# Binder mutations against a DUF6966 domain-containing protein

The target is a DUF6966 domain-containing protein from the Terrabacteria group, or possibly one domain of it.

Target sequence: MDYYLQALQTMHYILNSQNDPNAWFENWVKWISKDITDWEFRQNTDHHIRAYGGMGSFNDLPQIRGGNGNYSIIFDLLRSFCYRFAHLYGKVNKPLDELEEEILHDICNADYQPYKVVNEQVTDYLRAGTLLKNIDVIR

Starting minibinder: MTEKEALEYFDFKFKKLLNRAKKYEGDPEKFKKFLSYLELSYKIIIEDTGVDSPEFKELYESRKREFFRIFLRRQ

All structures and binding effects here are inferred by computation rather than measured.

Variant 1. D27→N removes a charge from a binder loop residue that has no steady contact with the target. With it in place, predicted binding is about the same as for the baseline (the best design so far, here the starting one). N27 also stays clear of the target, which probably explains the indifference, although binder F12 loses its packing on target P114. The mutation is not kept.

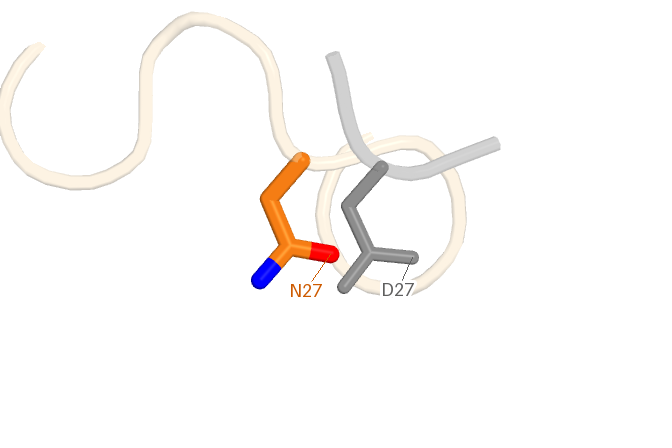
D27→N, with the old side chain in gray and the new one in orange; target residues are blue in the close-ups, but none is near enough to draw here. Here and below, any dashes link polar atoms that lie close in one sampled model; the text follows the consensus of the predictions, so the two can differ.

Variant 2. F12→K/S41→H changes both interface helices. In helix 1, F12 rests against target Y112, P114 and Y115; in helix 2, S41 hydrogen-bonds to target Q63. In the prediction, the pair appears to compromise binding severely, and the binder can no longer be placed reliably. Lost aromatic packing or crowding beside Q63 could be responsible. Both mutations are dropped.

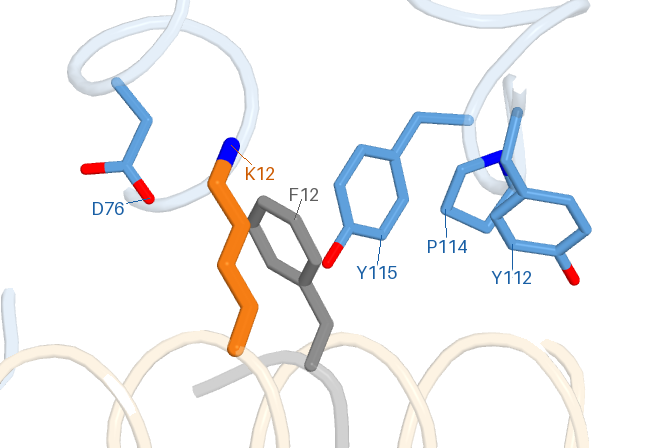
F12→K with target D76, Y112, P114 and Y115.

Variant 3. K33→R replaces a helix 2 lysine that lies against target M55 and forms a salt bridge with target D60. Against the baseline, predicted binding is a tie. R33 makes the same contacts, as suits another long, positive side chain, while binder E8 takes over from F12 on target P114. K33 stays.

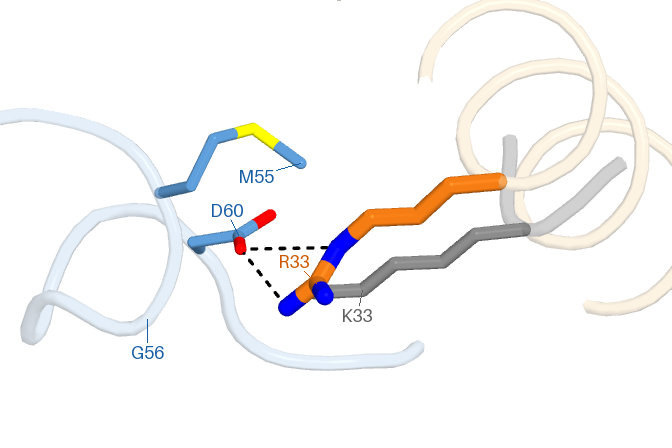
K33→R with target M55, G56 and D60.

Variant 4. K16→H/K33→E/S41→M alters a helix 1 lysine with no steady contact, the lysine paired with target D60, and the serine bonded to target Q63. With these in place, predicted binding is weaker than for the baseline, and the pose is uncertain. E33 may repel D60, and M41 cannot replace the serine's hydroxyl, but the effects cannot be separated. The baseline stands.

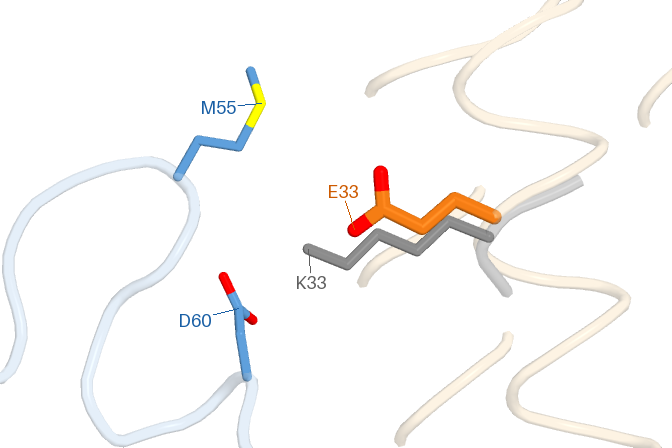
K33→E with target M55 and D60.

Variant 5. Y9→N/F12→R/L17→Y reworks helix 1. Y9 hydrogen-bonds to target S72 and packs against S72, I73 and Y115. F12 sits on the target's Y112–Y115 patch, and L17 has no steady contact. The computed result is a large boost to binding, and this becomes the baseline. N9 keeps the S72 bond and adds one from its own backbone to Y115. R12 lies against Y115 and forms salt bridges with target D76 and D111, while Y17 bonds to the target backbone at L61 and Q63. Binder M1 and E8 also gain contacts, though K33 loses its own. Better polar pairing probably explains the gain, but no single mutation can be credited.

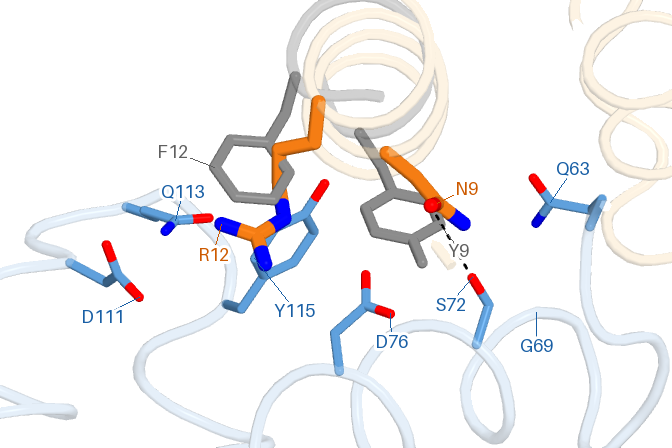
Y9→N and F12→R with target residues including S72, D76, D111 and Y115.

Variant 6. E8→D/D48→L changes two acidic residues. E8, in helix 1, packs on target P114 and Y115 and bonds to Y115 through its own backbone. D48, in helix 2, lies against target R65 and bonds to the backbone of G66. Predicted binding favors the baseline by a wide margin, and no reliable pose emerges. Leucine cannot accept the loop's hydrogen bond, and aspartate may be too short at position 8. Neither is kept.

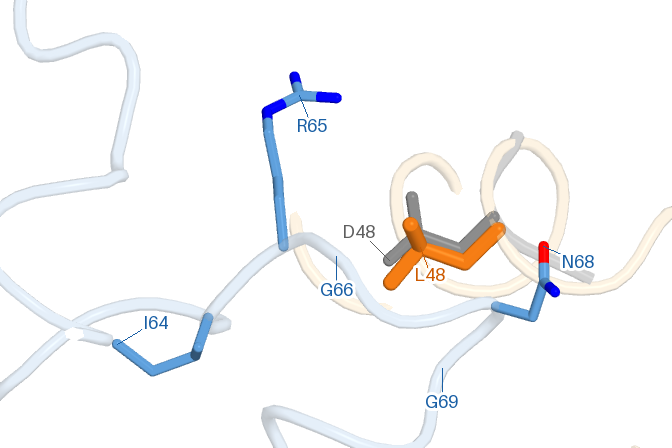
D48→L, overlaid on the baseline pose, with target R65, G66, N68 and G69.

Variant 7. E8→K/K13→L/S41→T affects the glutamate on target P114 and Y115, the serine at target Q63, and K13 in helix 1. That lysine touches Q63, bonds to target S72 and forms a salt bridge with target D76. With these mutations, predicted binding is far weaker, and the binder's position is unresolved. Leucine cannot make the lysine's polar contacts, though the charge reversal or threonine's extra methyl could matter as well. All are discarded.

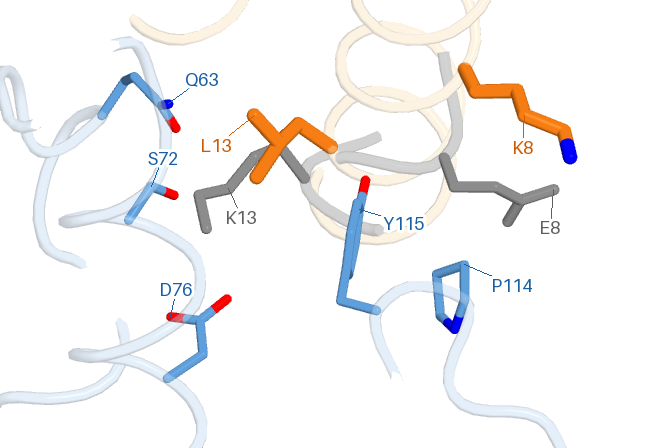
K13→L and E8→K with target Q63, S72, D76, P114 and Y115.

Variant 8. M1→F puts a ring at the binder's N-terminus, where methionine rests on target G69 and I73. In the model, it appears to compromise binding. F1 touches the same residues, but binder E8 and N9 lose hydrogen bonds to Y115 and S72 respectively, and K13 stops packing on Q63. The stiffer side chain may nudge helix 1 out of place. M1 stays.

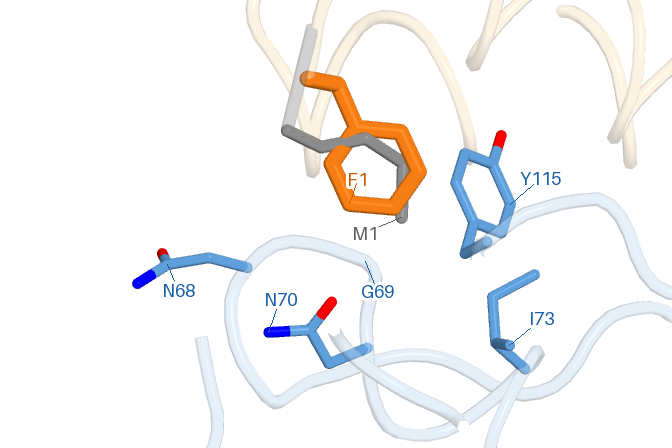
M1→F with target G69, I73 and neighboring residues.

Variant 9. I44→E replaces a helix 2 isoleucine that packs against target Q63 and R65. On predicted binding, the baseline has a large advantage, and the variant has no dependable pose. Although R65 is positive, this position probably needs a nonpolar surface against the target's side chains, and a partly buried carboxylate is costly. I44 stays.

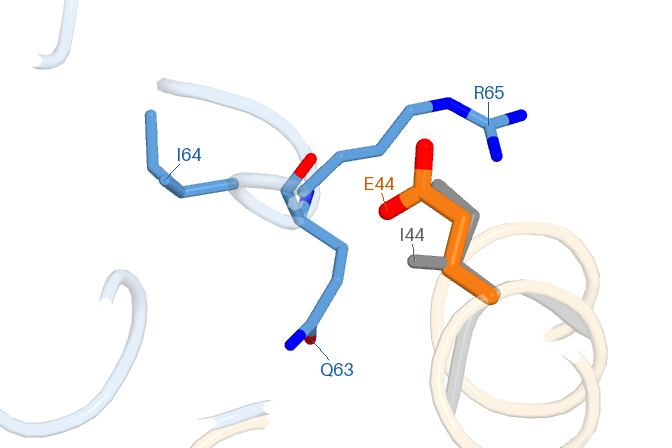
I44→E, overlaid on the baseline pose, with target Q63, I64 and R65.

Variant 10. E5→Q/K16→H changes two charged residues in helix 1. E5 lies against target P114 and Y115, and K16 now sits near the like charge of target R79. With both in place, predicted binding is stronger, making this the baseline. Q5 keeps the packing and bonds to the P114 backbone. H16 rests on target N59 and bonds to its backbone and to D60. Binder F34 gains contact with target M55, while R12 loses its bridge to D76. New hydrogen bonds and less repulsion plausibly both help. The result also suggests that H16 was not the problem in variant 4.

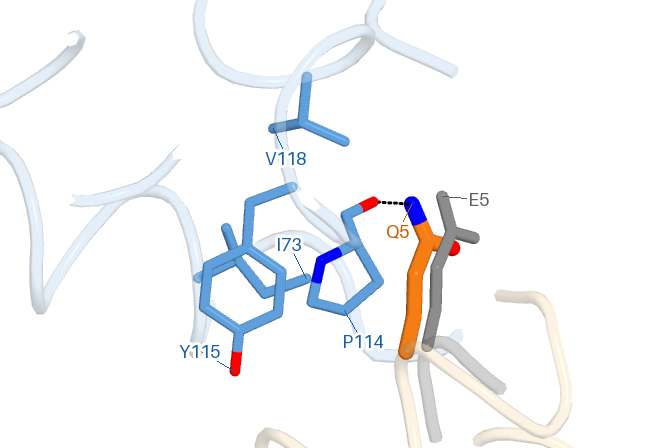
E5→Q with target I73, P114, Y115 and V118.

Variant 11. M1→Y/K30→Y replaces the methionine on target G69 and I73 and a helix 2 lysine on target M55. The pair is predicted to compromise binding and is dropped. Both tyrosines keep the old contacts, and binder Y24 gains a bond to the target's G54 backbone, but F34 loses M55. The contacts do not clearly explain the decline, though it echoes the result for a ring at position 1 in variant 8.

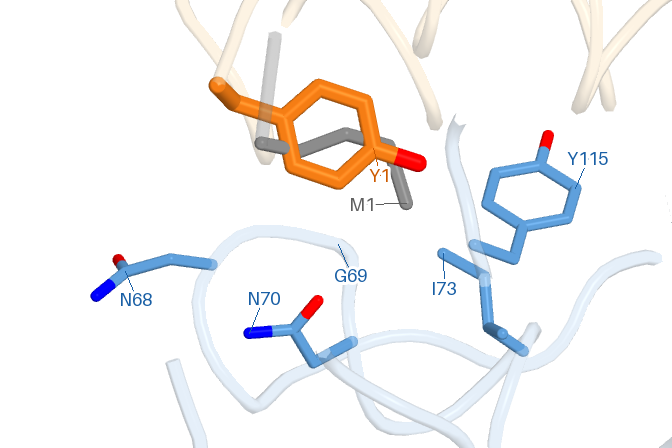
M1→Y with target G69, I73 and neighboring residues.

Variant 12. F34→Y/D48→R changes helix 2. F34 packs on target M55 and D60. D48 nestles against target R65, G66 and N68 and bonds to the backbone at G66 and G69. The predicted advantage lies heavily with the baseline, and the variant cannot be placed with confidence. Arginine cannot accept bonds from backbone NH groups and may repel R65; the added hydroxyl at position 34 could also contribute. Neither is kept.

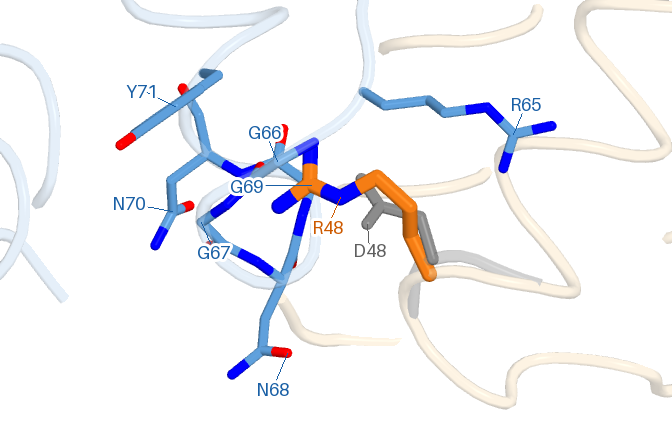
D48→R, overlaid on the baseline pose, with the target stretch from R65 to Y71.

Variant 13. S41→Y enlarges the serine that touches and hydrogen-bonds to target Q63. With it in place, predicted binding is far weaker, with no trustworthy pose. There is probably too little room for the ring. Tight space would also fit the losses seen when histidine, methionine and threonine came with other mutations. S41 stays.

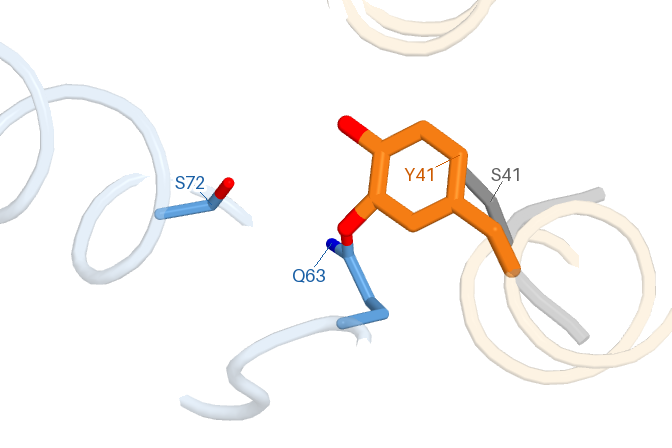
S41→Y with target Q63 and S72.

Variant 14. K33→Q removes the charge from a lysine that now only grazes target M55 and G56. Computationally, it appears to be neutral. Q33 just brushes target D60, and elsewhere binder R20 and Y24 gain contacts while E8, N9 and K13 lose some. As with arginine in variant 3, the tie suggests that lysine is not essential here. The baseline is unchanged.

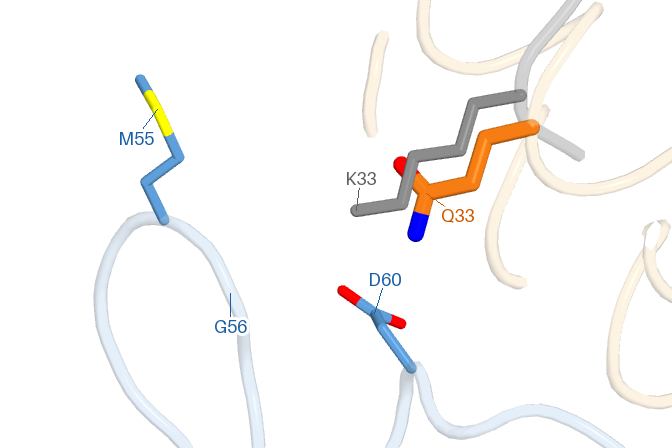
K33→Q with target M55, G56 and D60.

Variant 15. E8→W/D48→W replaces the glutamate on target P114 and Y115 and the aspartate bonded to the target's G66–G69 loop. Predicted binding strongly favors the baseline. W8 extends its packing to target Y112, but W48 touches only G69 and makes none of the loop hydrogen bonds. Binder M1, N9 and R12 also lose contacts. The added aromatic surface probably cannot make up for the missing polar bonds, and both mutations are discarded.

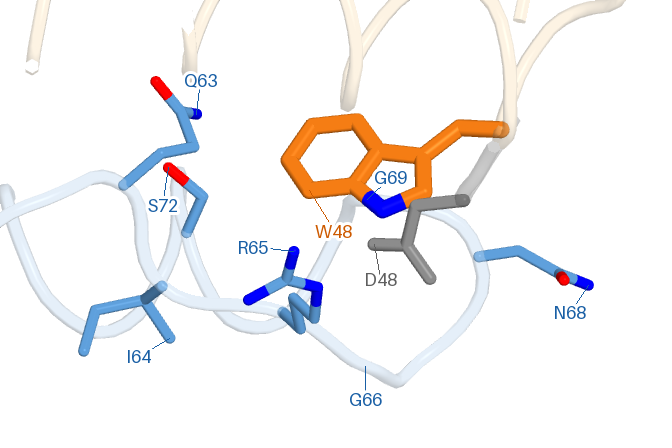
D48→W with target residues including R65, G66, N68 and G69.

Variant 16. K33→R/L40→K/D48→S alters helix 2 at the lysine grazing target M55, the leucine on target W24, and the loop-binding aspartate. With these in place, predicted binding is far weaker and the pose is unsettled. R33 was neutral alone on the starting design, so the likelier causes are a charge against W24 or a serine too short for the loop. None is kept.

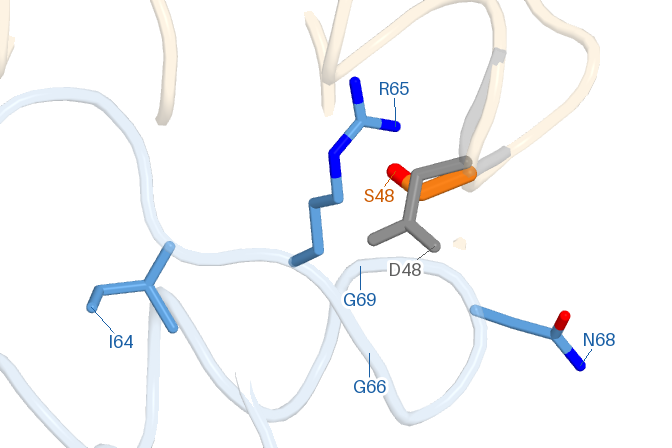
D48→S, overlaid on the baseline pose, with target R65, G66, N68 and G69.

Variant 17. R20→Y replaces a helix 1 arginine that forms a salt bridge with target D60 and bonds to the target's G54 backbone. In the prediction, it appears to compromise binding. Y20 instead touches and bonds to target N59, while binder K33 picks up a bridge to D60. This exchange apparently falls short of the arginine's combined charge pairing and backbone bond. R20 stays.

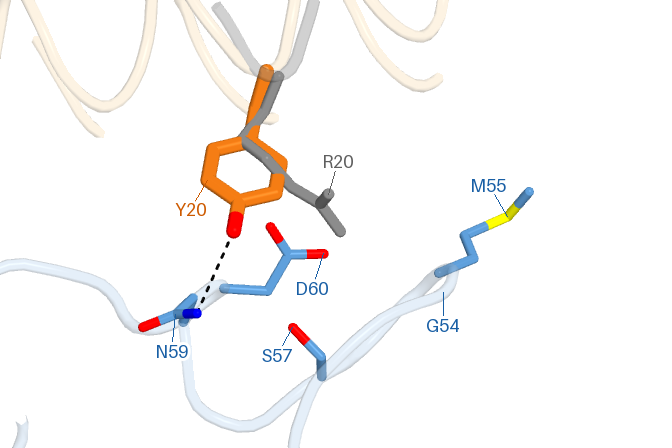
R20→Y with target G54, M55, S57, N59 and D60.

Variant 18. K13→G/K33→I changes two lysines. K13 packs on target Q63 and bridges to D76, close to the like charge of R79; K33 skims target M55 and G56. The predicted advantage goes to the baseline. Neither new residue holds a target contact, and although binder R12 regains D76, M1, Q5 and R20 each lose an interaction. Position 13 is the likelier cause, since glycine removes the side chain and tends to destabilize helices. Both mutations are dropped.

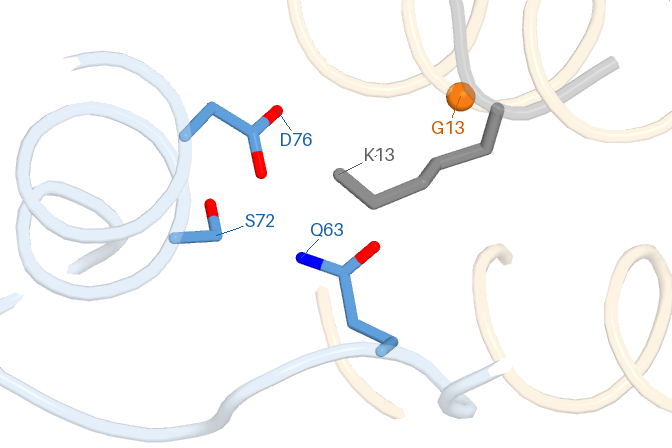
K13→G with target Q63, S72 and D76.

Variant 19. D48→E lengthens the acid that lies against target R65, G66 and N68 and bonds to the backbone at G66 and G69. With it in place, predicted binding is stronger, and the mutation is kept. E48 retains those contacts, adds packing on G69 and bonds to the N68 backbone too. Binder N9 gains a further bond to target Y115. The extra methylene probably seats the carboxylate better in the loop, preserving chemistry that leucine, arginine, tryptophan and serine all lack.

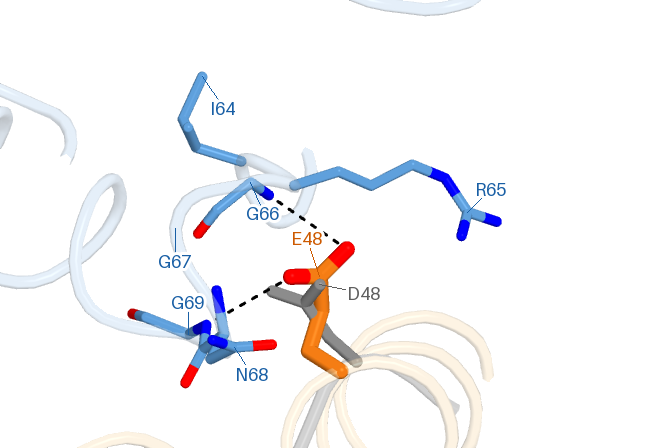
D48→E with the target loop from I64 to G69.

The best design overall is variant 19, which carries E5→Q/Y9→N/F12→R/K16→H/L17→Y/D48→E. Its modelled interface is confident, and its predicted binding is far stronger than that of the starting design.

Final sequence: MTEKQALENFDRKFKHYLNRAKKYEGDPEKFKKFLSYLELSYKIIIEETGVDSPEFKELYESRKREFFRIFLRRQ

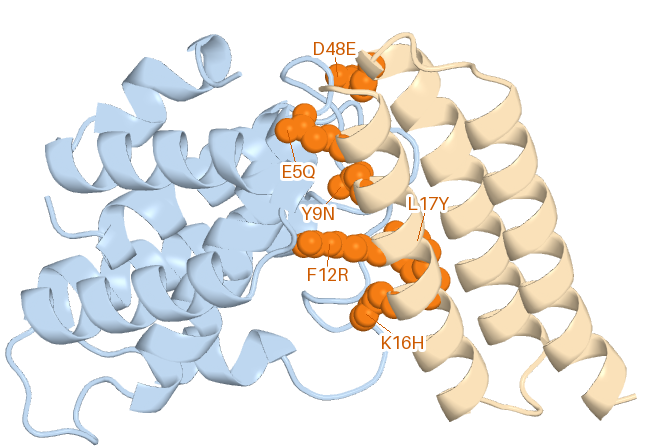
The final complex, with the target in pale blue, the binder in pale orange and the side chains changed from the start as orange spheres.

On helix 1, the predictions favor polar side chains matched to the target's charges and exposed backbone. Binder Q5 and N9 bond around target P114, Y115 and S72, while H16 and Y17 reach the backbone at N59 and L61. Positive residues at 12, 13 and 20 pair with target D111, D76 and D60 respectively. Most of these positions were changed in groups, so their individual contributions are uncertain.

On helix 2, the predictions favor an acid at 48, preferably glutamate, for the target's G66–G69 loop, with a small serine at 41 and a nonpolar residue at 44 beside target Q63. Binder F34, Y37 and L40 supply packing on target M55, L61, P62 and W24, and E47 pairs with R65, though none of these was changed alone. Positions 27 and 33 tolerate similar polar residues.

The predictions argue against bulk at 41, an acid at 44, and a ring in place of M1 or R20. With less certainty, because those mutations came in combinations, they also disfavor losing the lysine at 13 or the carboxylate at 48.